# Design review: a nanobody against a mycobacteriophage Gene 19 protein

Target, Gene 19 protein: MAYATADDVVTLWAKEPEPEVMALIERRLEQVERMIRRRIPDLDARVSSDIFRADLIDIEADAVLRLVRNPEGYLSETDGAYTYQLQADLSQGKLVILDEEWTTLGVNRLSRMSTLVPNIVMPT

Starting nanobody, numbered sequentially along the chain: QLQLVESGGGLVQAGGSMRLSCAASRNIRLPRMGWHRQAPGKQRELVAKISGDRTVYADSVKGRFTISRDNTKNTVYLQMNSLKVEDTAVYYCAAKPFGGPHDYWGQGTQVTVSS

Co-folded model of the target and the binder:
């Protein structure tokens, strides 16, 4: 069960989705958290920080929201730079966490490649 | 292009109150809005944020500051009570468009708390 809930996604969407879409949201949230736990094995310890927990919930919800909002209508209503980045992510039909989102969670490329002390957290 | 405009900053005595406002230049849904601040010689830090129905506050302002928003106006507010000299900083409004990775930032408003 993920830290973000289906309600977190629905609230951001401002839409009452059909039951099939709710089930999809729940499944994708579980998938996102499994992706995060692979890189952050001490995730449950880190959520004792209110700010970290809030960031985690936001990132999980955003990743699923990017996937479930159909890109066609979504892409036509945003700024150019924002629209471009969202297009690239959605064109692969993948559930992804973006590089800057990983950075927010305290994961960097060097730490990922040579994880020696997983409890070292980047300064805020 | 999305622009965020802060207002309400200025000079206030310690113990006083101040309310900051931030309005978005476009009528688009901004489910994440918040406030950061940067004191001279320090790094910018989160003060408070609204994400959907959730709010989070920095420990240093909990109980003294309140974030709220008016979705009909795409405006977020920061009510600052019991102000301390340590609250002196430039306060920046931030918003993250729906599903996106990048925050948009205002130009900032100076808050100065005198003893």
């Amino acid at each position: 069960m993920a830290y973000a809930t289906a309600d977190d996604v629905v609230t951001l969407w401002a839409k009452e989705p059909e039951p099939e879409v709710m089930a999809l949201i729940e499944r994708r949230l579980e998938q996102v958290e499994r992706m995060i736990r692979r890189r952050i094995p001490d995730l449950d310890a880190r959520v004792s920080s209110d700010i970290f927990r809030a960031d985690l919930i936001d990132i999980e919800a955003d990743a699923v929201l990017r996937l479930v909002r159909n890109p066609e209508g979504y892409l036509s209503e945003t700024d150019g730079a924002y629209t471009y980045q969202l297009q690239a992510d959605l064109s692969q039909g993948k559930l992804v966490i973006l590089d800057e989102e990983w950075t927010t969670l305290g994961v960097n490329r060097l730490s990922r490649m040579s994880t020696l002390v997983p409890n070292i957290v980047m300064p805020t | 292009q999305l622009q965020l405009v802060e207002s309400g900053g200025g000079l206030v005595q310690a113990g006083g109150s101040m309310r900051l406002s931030c309005a978005a230049s476009r009528n688009i849904r901004l489910p994440r809005m918040g406030w950061h601040r940067q004191a001279p010689g320090k790094q910018r830090e989160l003060v408070a944020k609204i994400s959907g129905d959730r709010t989070v506050y920095a420990d240093s302002v909990k109980g003294r500051f309140t974030i709220s928003r008016d979705n009909t106006k795409n405006t977020v507010y920061l009510q600052m009570n019991s102000l301390k000299v340590e609250d002196t900083a430039v306060y920046y409004c931030a918003a993250k468009p729906f599903g996106g990775p990048h925050d948009y930032w205002g130009q900032g408003t100076q808050v100065t708390v005198s003893s």

All structures and binding effects described here were computed, not measured.

## Trial 1: R29W/G52W/P97I

R29W/G52W/P97I was disfavored by the calculation. In the starting binder, Arg29 of CDR1 hydrogen-bonded to the backbone of target Thr11 and Leu12 and lay against Ala14. Gly52 of CDR2 only grazed the target, and Pro97 of CDR3 made no consistent contact. The mutant could not be placed reliably, and no single mutation could be blamed.

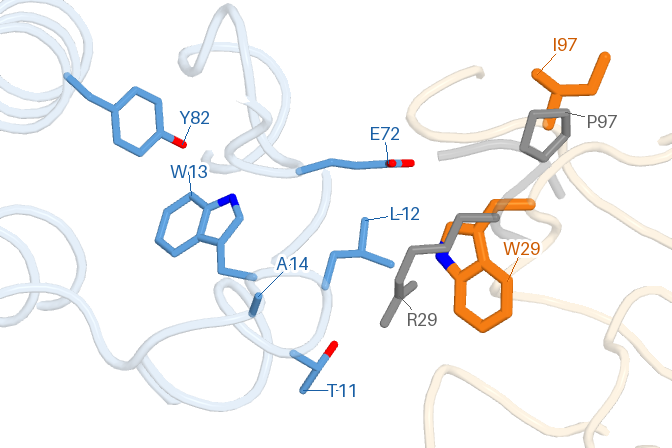
R29W and P97I near target Thr11, Leu12, Ala14 and Tyr82, with old side chains in gray, new ones in orange and target residues in blue. Here and below, any dashes link polar atoms that lie close in one sampled model; the discussion ignores those that don't recur across predictions.

## Trial 2: R32N/R54Y/P101V

With R32N/R54Y/P101V, predicted affinity was lower. Arg32 of CDR1 had formed salt bridges with target Asp58 and Asp62, Arg54 of CDR2 had paired with target Asp8, and Pro101 of CDR3 had rested on target Leu98 and Glu100. Removing positive charge opposite this acidic surface may have hurt, but there was no dependable model of the complex to confirm it.

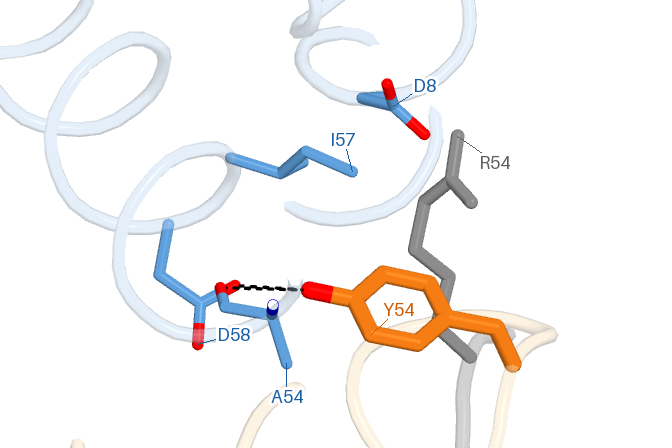
R54Y beside target Asp8, Ala54, Ile57 and Asp58.

## Trial 3: G100W

G100W, in CDR3, weakened the modelled interaction. The glycine had only brushed target Asp62 and Tyr74, and with tryptophan the binder's placement became uncertain. The loop may need glycine's small size or backbone freedom here.

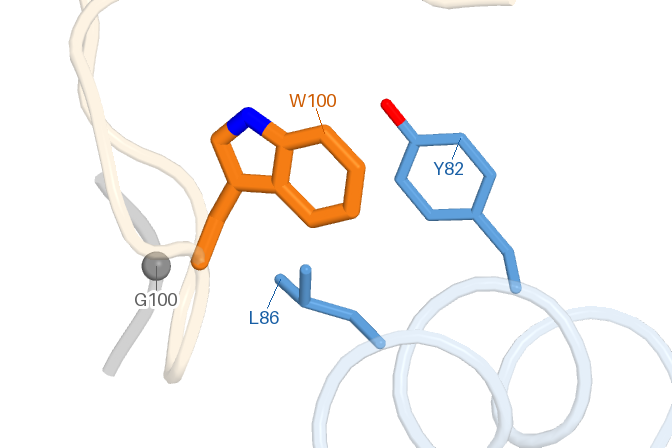
G100W with target Tyr82 and Leu86.

## Trial 4: R29E/S51N/F98L

R29E/S51N/F98L was disfavored by the calculation, leaving the starting design as the running best. Ser51 of CDR2 had hydrogen-bonded to target Asp58, and Phe98 of CDR3 had nestled among target Leu12, Trp13, Leu65 and Arg69. A glutamate side chain cannot donate the hydrogen bonds that Arg29 gave the target backbone. That was one possible cost, though the new contacts could not be established.

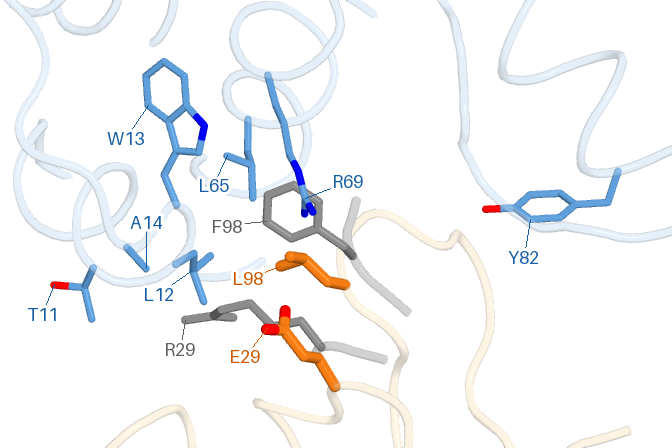
F98L and R29E with target Leu12, Trp13, Ala14, Leu65 and Arg69.

## Trial 5: R29H/R32Y/H102Y

With R29H/R32Y/H102Y, predicted affinity was much higher, and this became the running best. His29 kept the hydrogen bond to the backbone of target Leu12. Tyr32 gave up arginine's salt bridges but lay against target Leu12, Asp58 and Asp62, hydrogen-bonding to the last. In CDR3, Tyr102 only skimmed target Glu100, to which histidine had been hydrogen-bonded.

The binder shifted: its Pro101 left target Leu98, while its Arg54 and Lys96 gained salt bridges to target Asp58 and Asp62, respectively. The aspartates thus kept charged partners while acquiring an aromatic neighbor, a plausible source of the gain, although no mutation was tested alone.

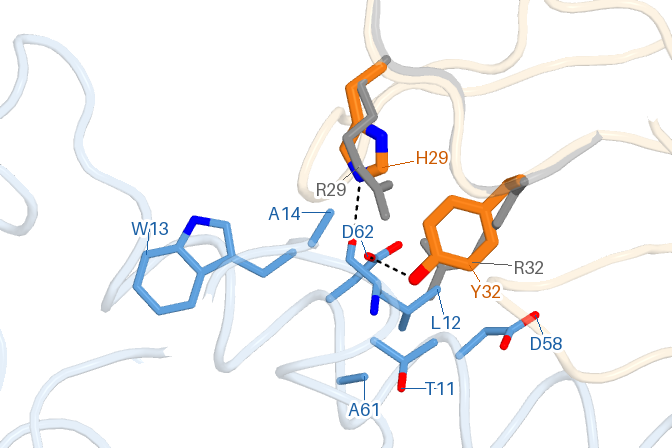
R32Y and R29H with target Thr11, Leu12, Asp58 and Asp62.

## Trial 6: D103Y

After D103Y, the modelled interaction got stronger, and the mutation was carried forward. Neither residue at this CDR3 position held a contact with the target. Nearby, binder Gly99 gained a backbone hydrogen bond to target Arg66, and binder Pro101 settled onto target Leu98 and Glu100. The effect was presumably indirect, through loop shape or reduced negative charge near an acidic target.

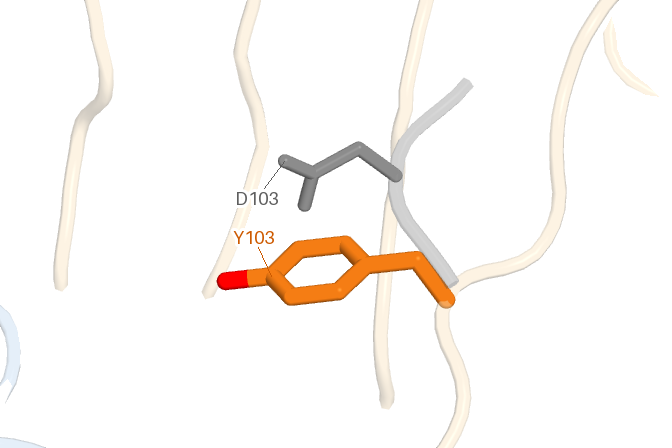
D103Y, with no target residue close enough to be drawn.

## Trial 7: R26H/Y32M/G99R

R26H/Y32M/G99R lowered predicted affinity sharply. In CDR1, His26 exchanged arginine's salt bridge to target Asp79 for contact with Tyr82, while Met32 kept tyrosine's packing partners but lost the hydrogen bond to target Asp62. In CDR3, the Gly99 backbone had bonded to target Asp62 and Arg66. Arg99 instead paired with target Glu77 and touched Tyr84, but approached the like charge of Arg69.

The binder moved, and its Pro101 lost its packing. Lost hydrogen bonds and repulsion may together have outweighed the new contacts.

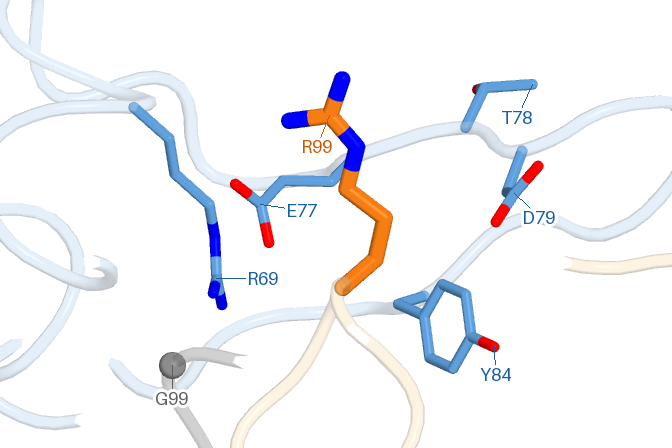
G99R near target Arg69, Glu77 and Tyr84, with the old binder laid onto the new pose.

## Trial 8: D53H

D53H, in CDR2, was disfavored by the calculation. Both side chains leaned on target Thr11. Elsewhere, binder Gln1 gained contacts with target Ala81 and Tyr82, while binder Pro101 and Tyr102 lost their packing against target Glu100 and Tyr82, respectively. Contacts at the mutated position did not explain the result.

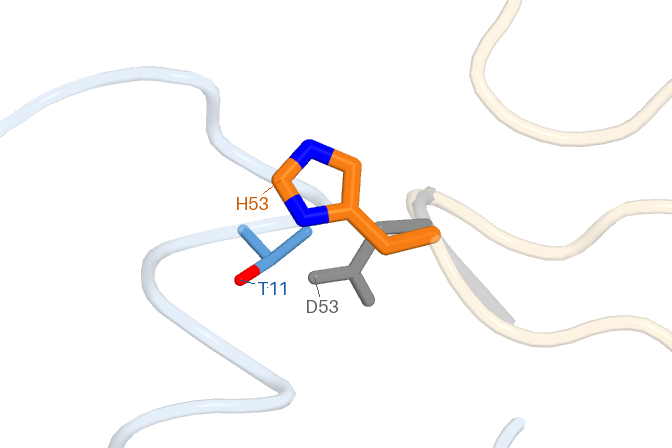
D53H beside target Thr11.

## Trial 9: H29I/Y32R/Y102H

H29I/Y32R/Y102H made the modelled interaction much weaker. Ile29 lost the hydrogen bond to target Leu12. Arg32 recovered its salt bridges to target Asp58 and Asp62, and His102 bonded to target Glu100. However, the binder shifted, its Pro31 left target Leu12, and its Arg54 lost target Asp58 and neared the positive charge of target Arg53. This largely undid trial 5, suggesting that the overall arrangement mattered more than salt bridges from position 32.

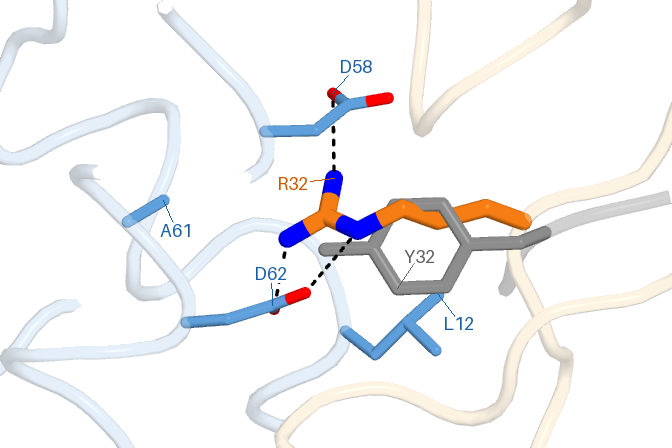
Y32R with target Leu12, Asp58, Ala61 and Asp62.

## Trial 10: P97N

P97N was favored by the calculation and joined the running best. Proline had rested against target Tyr82, whereas asparagine had no lasting partner. Binder Tyr102 also left that tyrosine, while binder Arg54 and Phe98 gained packing on target Asp8 and Leu12, respectively. Releasing proline's backbone constraint may have let the adjacent Phe98 seat better.

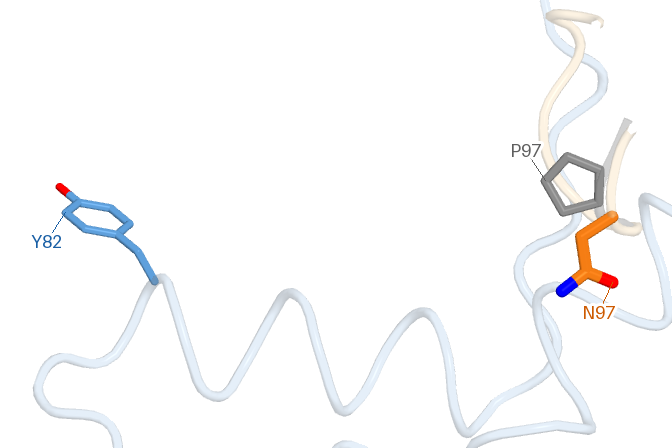
P97N beside target Tyr82.

## Trial 11: F98I

With F98I, predicted affinity was essentially unchanged, so Phe98 stayed. Isoleucine touched the same target residues, Leu12, Trp13, Leu65 and Arg69, and its backbone hydrogen-bonded to Arg69. Framework contacts appeared elsewhere, while binder Tyr32 lost a bond to the backbone of target Asp58. This patch seemed to accept a hydrophobic side chain without requiring a ring.

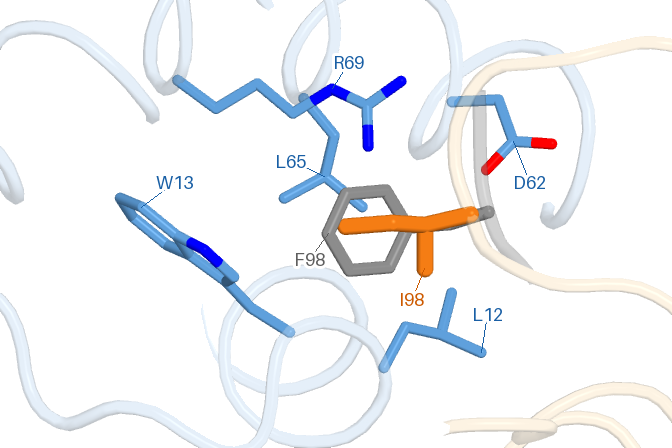
F98I among target Leu12, Trp13, Leu65 and Arg69, with the old binder laid onto the new pose.

## Trial 12: P101H

P101H gave a lower predicted affinity. Histidine preserved the packing on target Leu98 and Glu100 and added a hydrogen bond to Glu100. Yet binder Tyr32, Gly99 and Tyr102 lost hydrogen bonds to target Asp58, Arg66 and Glu100, respectively. Proline's rigidity may have helped align this part of CDR3.

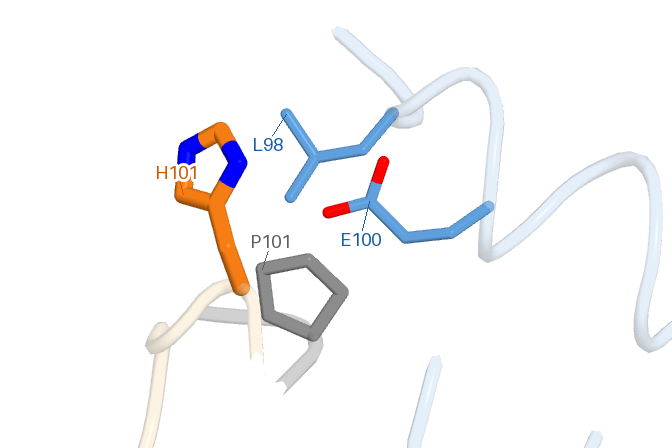
P101H with target Leu98 and Glu100.

## Trial 13: Y102N

Y102N left the modelled interaction about as strong as before and was not adopted. Tyrosine had packed against and hydrogen-bonded to target Glu100, while asparagine made no stable contact. New hydrogen bonds may have compensated, linking binder Asn97 to target Asp79 and the backbone of binder Gly99 and Gly100 to target Tyr82.

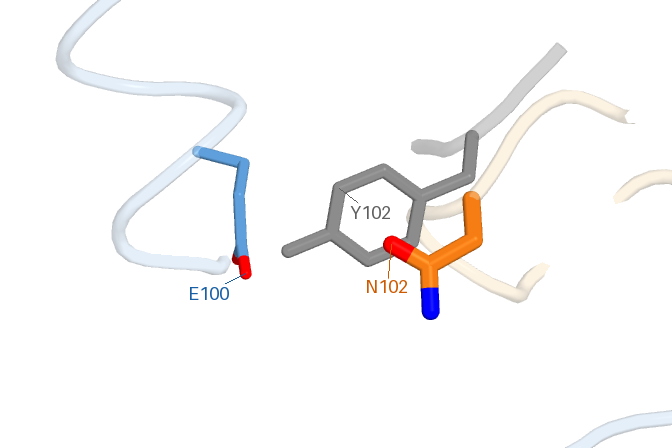
Y102N beside target Glu100.

## Trial 14: H29I

On its own, H29I was disfavored by the calculation. Isoleucine could not replace histidine's hydrogen bond to the backbone of target Leu12. Binder Pro31 and Arg54 also lost packing on target Leu12 and Asp8, respectively. New CDR3 contacts with target Glu77 and Tyr82 apparently did not make up the difference.

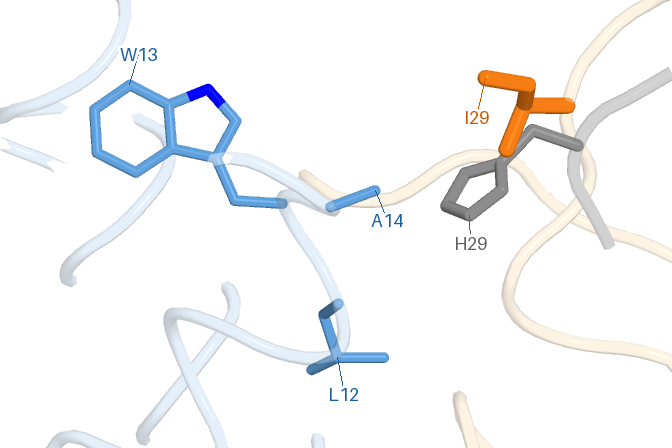
H29I near target Leu12, Trp13 and Ala14.

## The design with R29H/R32Y/P97N/H102Y/D103Y

The best design overall combined the mutations of trials 5, 6 and 10. Its interface was modelled with confidence, and its predicted affinity was much higher than the starting nanobody's.

Final sequence: QLQLVESGGGLVQAGGSMRLSCAASRNIHLPYMGWHRQAPGKQRELVAKISGDRTVYADSVKGRFTISRDNTKNTVYLQMNSLKVEDTAVYYCAAKNFGGPYYYWGQGTQVTVSS

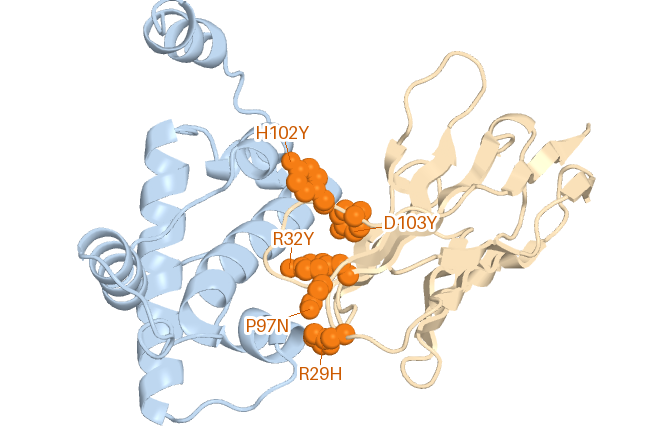
The whole final complex, with the target in pale blue, the binder in pale orange and side chains that differ from the start as orange spheres.

## What this target wants from a binder

The predictions favored a binder that met the target's acidic helical surface with positive and hydrogen-bonding side chains. Binder Lys49, Arg54 and Lys96 between them paired with target Asp8, Asp55, Asp58 and Asp62, while binder Ser51 and Tyr32 supplied hydrogen bonds. Tyrosine at 32 offered both a ring and a hydroxyl, though it was compared with alternatives only in combinations. At binder position 29, histidine was favored over isoleucine, probably because it could bond to the target backbone.

Hydrophobic contact came from binder Leu46 and Val56 near target Ile51, and from binder Pro31 and Phe98 around target Leu12. Isoleucine served about equally well at 98. Elsewhere in CDR3, the calculation favored asparagine over proline at 97, proline over histidine at 101 and tyrosine over aspartate at 103, while 102 tolerated asparagine.

The predictions argued against tryptophan at binder position 100 and histidine at 53. Less directly, they argued against arginine at 99 and against removing positive charge opposite the target's aspartates. An added salt bridge or hydrogen bond did not reliably raise predicted affinity when contacts elsewhere gave way.